Student: How does a nanobody grip a surface that is crowded with acidic side chains but also exposes hydrophobic patches and bare backbone? That is the problem at this site on LexA, the repressor of the bacterial SOS response.

The target is: MEPLTERQQQVLDFITTYLDTHGCPPTQREISEHINAKGTVTAIRHLNALESKGYIQRREGSSRSIVVAGRGTGSVSVPIVGKVRAGQPTLAVEEIEGYCSLDKSWVPDKGCFFLRVVGESMIEDHILDGDLALIRPQVTADDGDIVVAMIEDEATLKRFYRDENLGCVILKPSNPAYPELVVAPEDVTIIGKLLKTVRNYS

The starting nanobody is: EVQLVESGGGLVQPGGSLRLSCVGSGRTVNDFAMGWYRQAPGQEPEFLARISSKGRTYYADSVKGRFTISRDLAKSTVYLQMDYLKPEDTAVYYCNAIRIESDTFAWGQGTQVTVSS

Tutor: It has to match charge, shape and hydrogen bonding together. All structures and binding effects here are computed predictions and may be mistaken. Numbering is sequential along each chain, with no antibody scheme. Mutations are always in the nanobody, and residues numbered above 117 always belong to the target.

Student: What happens with glutamate 101 to alanine, aspartate 103 to serine and phenylalanine 105 to lysine, all in CDR3?

Tutor: Predicted binding is far weaker, with no reliable pose. In the starting design, Glu101 touches the target's Glu154, and Phe105 covers Ala177, Tyr178 and Pro179. Asp103 forms a salt bridge with Lys158 and hydrogen bonds to Glu120, Ser121 and Tyr178. Losing much of that network may be costly, but the three effects cannot be separated.

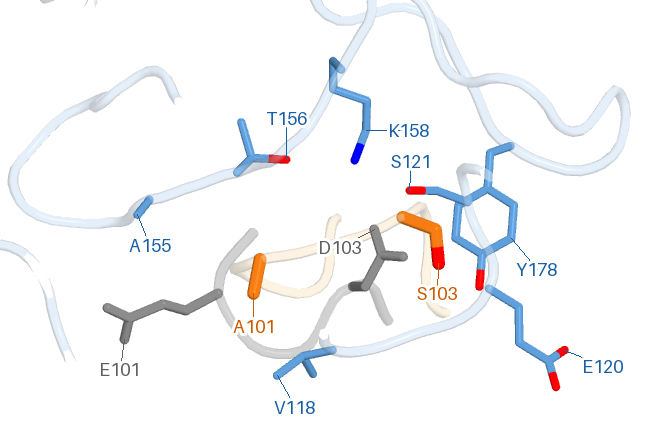
Aspartate 103 to serine and glutamate 101 to alanine, laid onto the earlier pose near Ser121 and Lys158, with old side chains gray, new ones orange and target residues blue. The close-ups each come from a single predicted structure, whose polar contacts are dashed; a bond that most other predictions lack is treated as absent in the text.

Student: And isoleucine 98 to leucine?

Tutor: It ranks lower. This CDR3 side chain leaves the target's Pro179 for Leu181. Both residues are equally hydrophobic, so the difference probably lies in how their branching fits these surroundings.

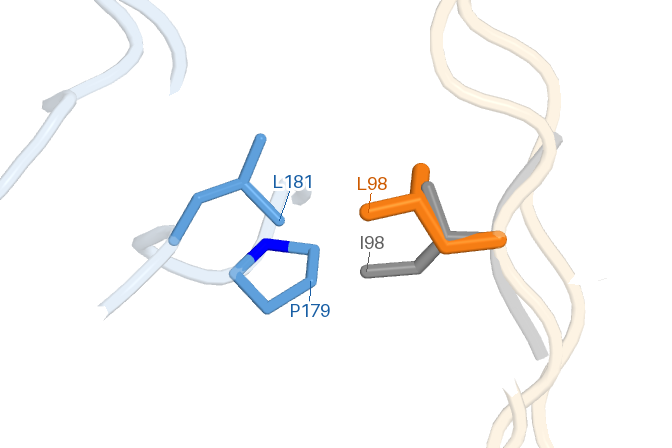
Isoleucine 98 to leucine, beside the target's Pro179 and Leu181.

Student: What about lysine 54 to leucine and tyrosine 58 to isoleucine in CDR2, with glutamate 101 to serine?

Tutor: That variant ranks far lower and has no dependable pose. It gives up the salt bridge from Lys54 to the target's Asp153 and the hydrogen bond from Tyr58 to Glu152. Shedding both could loosen CDR2, though no single mutation can be blamed.

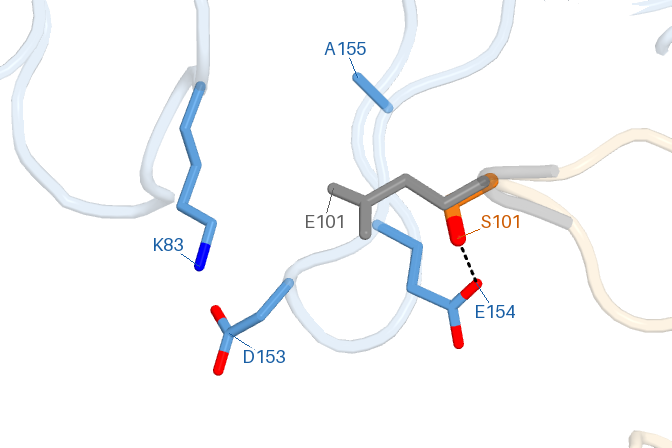
Glutamate 101 to serine, near the target's Asp153 and Glu154.

Student: Suppose we combine serine 53 to lysine, glutamate 101 to serine and threonine 104 to glutamate?

Tutor: Predicted binding is stronger, and this becomes the working design. In CDR2, Ser53 only grazed the target's Glu154, whereas Lys53 forms a salt bridge with it. Ser101 keeps the backbone hydrogen bond to Glu154, adds one through its hydroxyl and removes a neighboring negative charge. Position 104 has no lasting contact either way. Better pairing with Glu154 is a plausible explanation, but the credit belongs to the set.

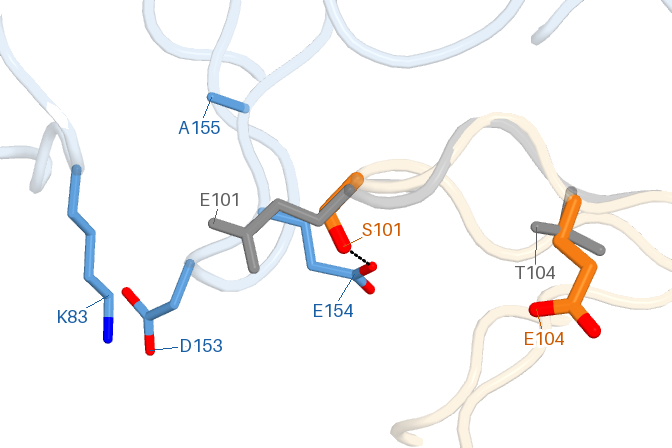
Glutamate 101 to serine and threonine 104 to glutamate, with the target's Asp153 and Glu154.

Student: Then serine 101 to aspartate?

Tutor: The ranking is essentially unchanged, so serine stays. Aspartate loses the hydroxyl's hydrogen bond and puts a like charge near the target's Glu154, yet keeps the backbone bond. That suggests the backbone matters more here, and cautions against crediting the previous gain to charge removal.

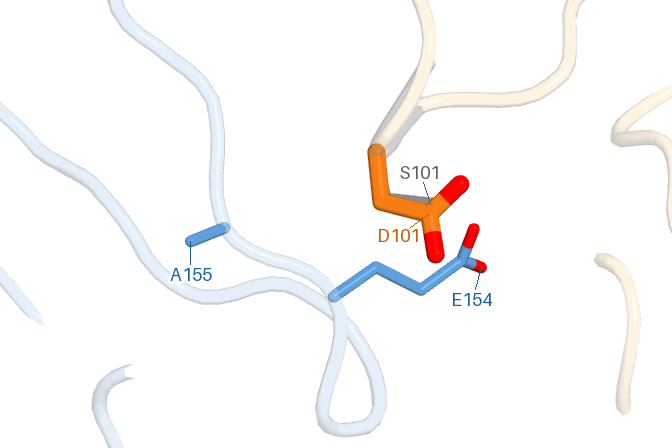
Serine 101 to aspartate, beside the target's Glu154 and Ala155.

Student: How about aspartate 31 to tyrosine, tyrosine 58 to alanine and aspartate 103 to serine?

Tutor: Predicted binding weakens. Position 31, in CDR1, hardly reaches the target either way. Alanine gives up Tyr58's packing on Val182 through Ala184 and its hydrogen bond to Asp187. Ser103 can hydrogen bond to Lys158, but loses the salt bridge and the bonds to Ser121. Either truncation could be responsible.

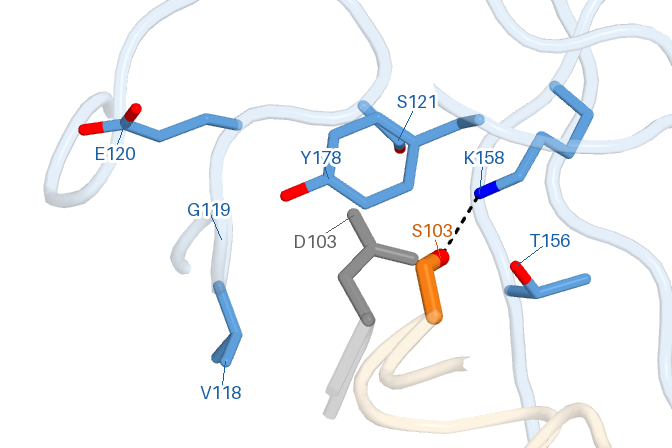
Aspartate 103 to serine, among the target's Ser121, Lys158 and Tyr178.

Student: What does arginine 56 to lysine do?

Tutor: It ranks about the same and is not kept. From CDR2, arginine pairs with the target's Glu186 and Asp187, while lysine pairs with Asp187 alone. The second salt bridge apparently adds little.

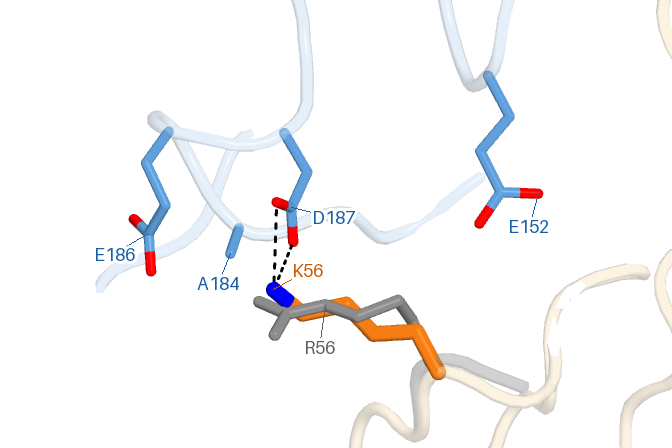
Arginine 56 to lysine, facing the target's Glu186 and Asp187.

Student: And phenylalanine 105 to asparagine?

Tutor: This ranks higher and joins the working design. The ring simply rested on the target's Ala177 and Tyr178. Asparagine still touches Tyr178, and its amide hydrogen bonds to the backbone of Ala177. Satisfying that backbone group seems worth more than aromatic bulk.

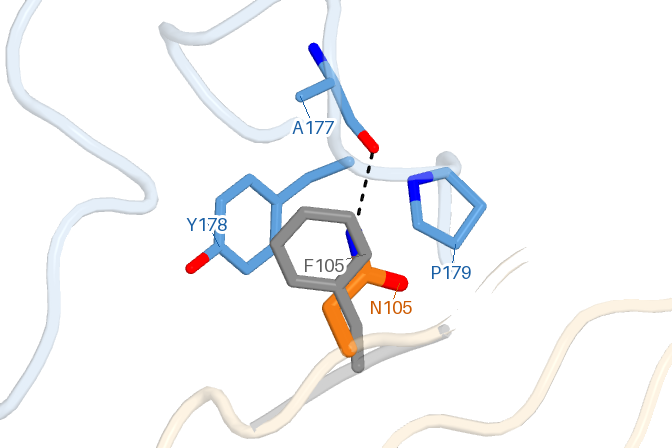
Phenylalanine 105 to asparagine, by the target's Ala177, Tyr178 and Pro179.

Student: Next, tyrosine 58 to histidine, isoleucine 100 to arginine and aspartate 103 to glutamine?

Tutor: Predicted binding is much weaker, and the pose is uncertain. Ile100, in CDR3, had nestled against the target's Ile151, Glu154 and Thr156, where a long charged chain may fit poorly. Glutamine cannot replace the salt bridge to Lys158, and histidine may not reach Asp187 as tyrosine did.

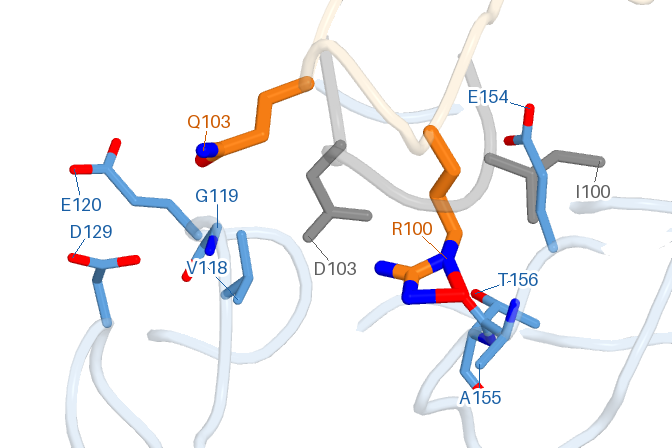
Aspartate 103 to glutamine and isoleucine 100 to arginine, near the target's Glu120, Glu154 and Thr156.

Student: What about arginine 50 to valine?

Tutor: The ranking hardly moves, and arginine stays. Its hydrogen bond from CDR2 to the backbone of the target's Val182 disappears, and valine only brushes that residue. The bond looks dispensable.

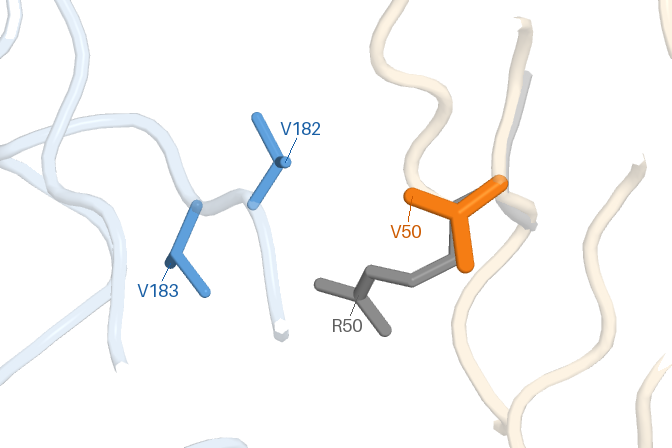
Arginine 50 to valine, near the target's Val182 and Val183.

Student: And lysine 54 to methionine?

Tutor: Predicted binding is about level, so lysine remains. Methionine loses the salt bridge to the target's Asp153 but preserves the packing and backbone hydrogen bond with Glu152. An exposed salt bridge competes with water, which may explain its small contribution.

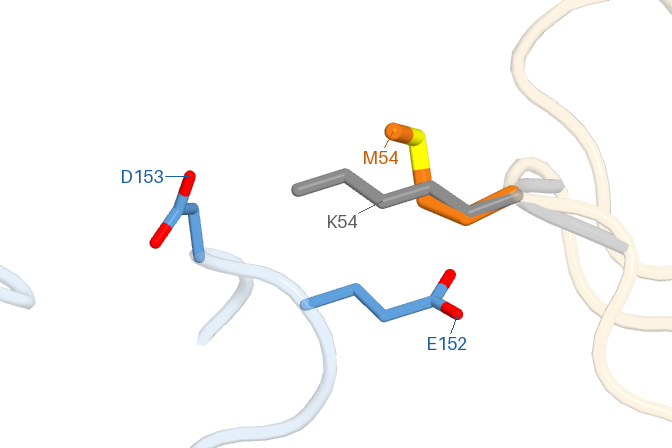
Lysine 54 to methionine, beside the target's Glu152 and Asp153.

Student: What if we take lysine 53 to serine, tyrosine 58 to arginine and isoleucine 100 to arginine?

Tutor: The variant ranks far lower. Ser53 loses the salt bridge to the target's Glu154, and Ser101's side-chain bond to it goes too. Arg100 touches Ile151, Glu154 and Leu181, while Arg58 lies on Val182 and Val183. Neither arginine forms a salt bridge, so both may be placing unpaired charge against hydrophobic surface.

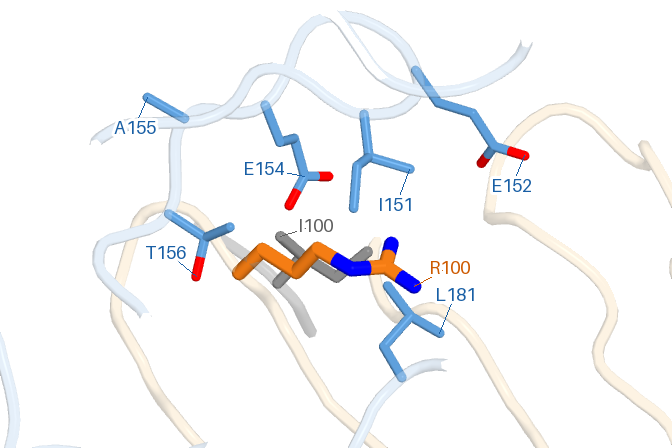
Isoleucine 100 to arginine, among the target's Ile151, Glu154 and Leu181.

Student: How do arginine 50 to valine, isoleucine 98 to valine and isoleucine 100 to threonine fare?

Tutor: Together they weaken predicted binding. Val50 was tolerated alone, which points toward the CDR3 pair. Val98 still meets the target's Pro179. Thr100 gains a hydrogen bond to Glu154 but loses Ile151, and Ser101 loses its side-chain bond. Reduced hydrophobic packing is a reasonable suspect.

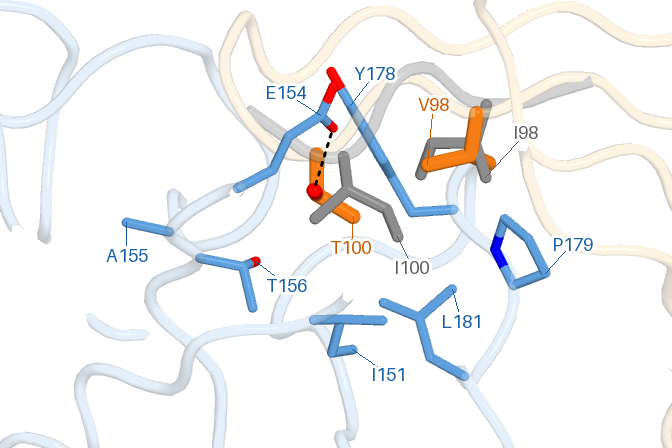
Isoleucine 100 to threonine and isoleucine 98 to valine, with the target's Ile151, Glu154 and Pro179.

Student: And aspartate 31 to tyrosine, serine 102 to threonine and aspartate 103 to tyrosine?

Tutor: That ranks lower. Tyr31 remains peripheral, and Thr102 settles against the target's Val118. Tyr103 packs broadly and hydrogen bonds to the backbone of Pro179, but the Lys158 salt bridge and Ser121 hydrogen bonds vanish. Ile100 also loses Ile151 and its backbone bond to Glu154. Extra bulk seems a poor trade for those specific contacts.

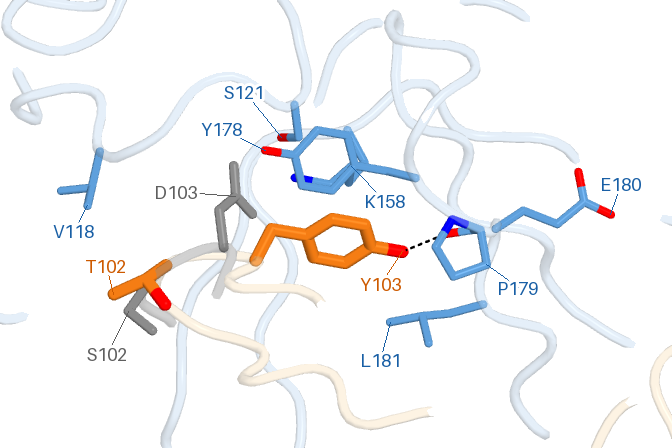
Aspartate 103 to tyrosine and serine 102 to threonine, near the target's Val118, Lys158 and Tyr178.

Student: What about lysine 53 to glutamate, isoleucine 100 to arginine and aspartate 103 to asparagine?

Tutor: Predicted binding is far weaker, and no convincing pose emerges. Glu53 would set an acid against the target's Glu154, Arg100 replaces a hydrophobic contact, and Asn103 lacks the charge that paired with Lys158. Any of these could contribute.

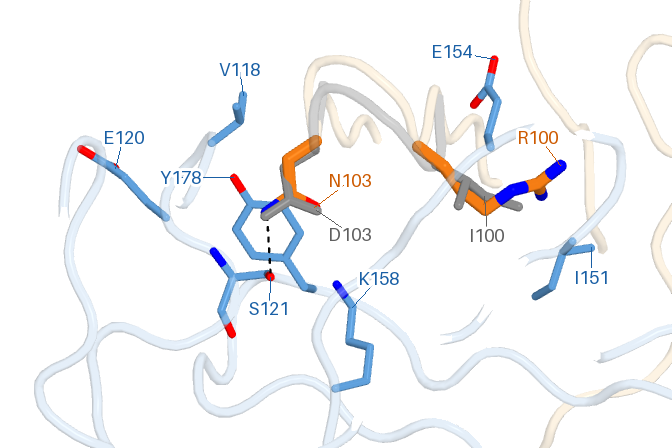
Aspartate 103 to asparagine and isoleucine 100 to arginine, near the target's Ile151, Glu154 and Lys158.

Student: And asparagine 96 to arginine, serine 101 to tyrosine and aspartate 103 to leucine, within CDR3?

Tutor: It ranks much lower, and the nanobody sits differently. Position 96 leaves the target's Pro179, Tyr101 abandons Glu154 for Pro179 and Leu181, and Leu103 finds no stable partner. The loop's polar contacts may have been setting its orientation.

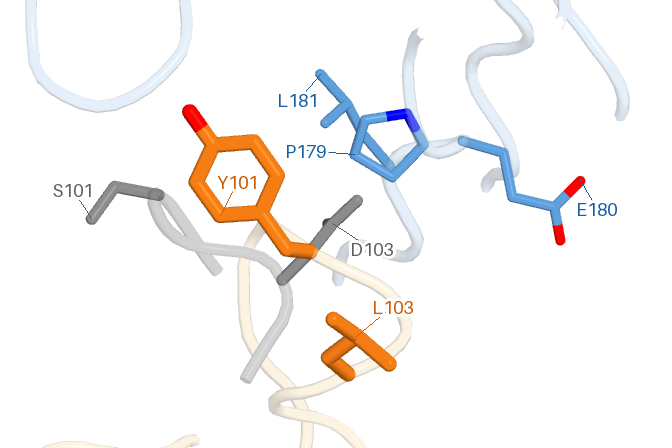
Aspartate 103 to leucine and serine 101 to tyrosine, with the old binder laid onto the new pose by the target's Pro179 and Leu181.

Student: What comes of serine 52 to threonine, tyrosine 58 to isoleucine and isoleucine 98 to leucine?

Tutor: Predicted binding is stronger, and all three are kept. In CDR2, Thr52 retains the hydrogen bond to the target's Glu152 and adds packing. Ile58 gives up the bond to Asp187 and lies on Val182 and Val183, a good hydrophobic match. Leu98 exchanges Pro179 for Tyr178 and Leu181. Leucine ranked lower alone in the starting design, so either its new surroundings suit it or its companions outweigh its cost.

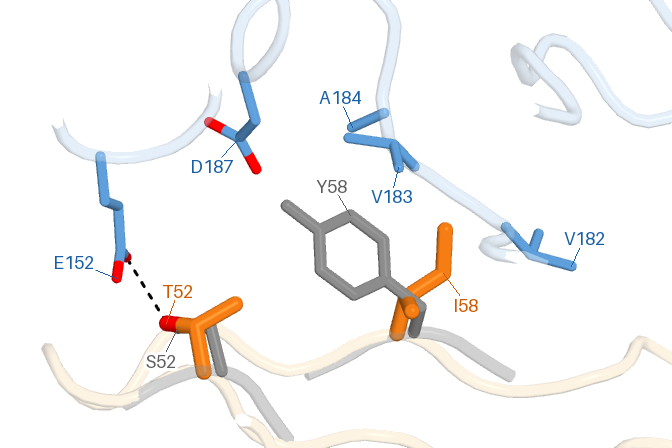
Tyrosine 58 to isoleucine and serine 52 to threonine, with the target's Glu152, Val182 and Val183.

Student: Which design is best overall?

Tutor: That one, which ranks far higher than the start and has a confidently predicted interface. It carries Thr52, Lys53, Ile58, Leu98, Ser101, Glu104 and Asn105.

Its sequence is: EVQLVESGGGLVQPGGSLRLSCVGSGRTVNDFAMGWYRQAPGQEPEFLARITKKGRTIYADSVKGRFTISRDLAKSTVYLQMDYLKPEDTAVYYCNALRISSDENAWGQGTQVTVSS

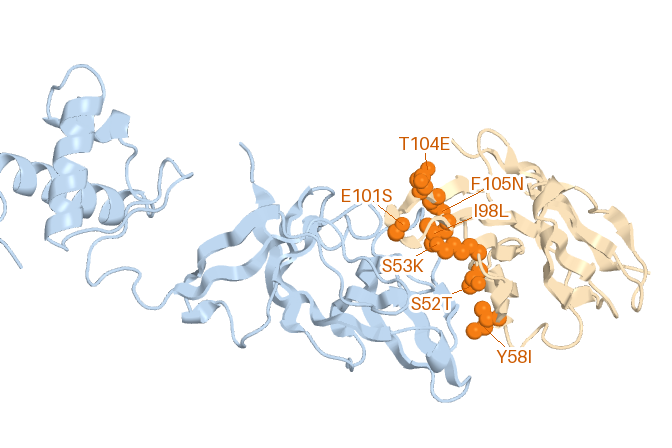
The final complex, with the target pale blue, the binder pale orange and side chains that differ from the start as orange spheres.

Student: So what does this target want from a binder?

Tutor: The predictions favor a CDR3 anchored by Asp103 at the target's Lys158 and Ser121, and by Ile100 against Ile151 and Thr156. Every variant replacing either ranks lower, though always alongside other mutations. The target's Glu154 is well served by Lys53 and backbone bonds from binder positions 100 and 101, and its Glu152 by a small hydroxyl side chain at 52. The clearest single gain is Asn105 bonding to the backbone of Ala177.

The target's stretch from Tyr178 to Val183 suits hydrophobic partners: Leu98 and Ile58 in this combination, plus the framework's Tyr37, Phe47 and Trp107. Binder positions 50, 54 and 56 each tolerate the substitution made alone there. The predictions argue against arginine on the hydrophobic patches, an acid at 53, and trading Asp103's polar network for bulk.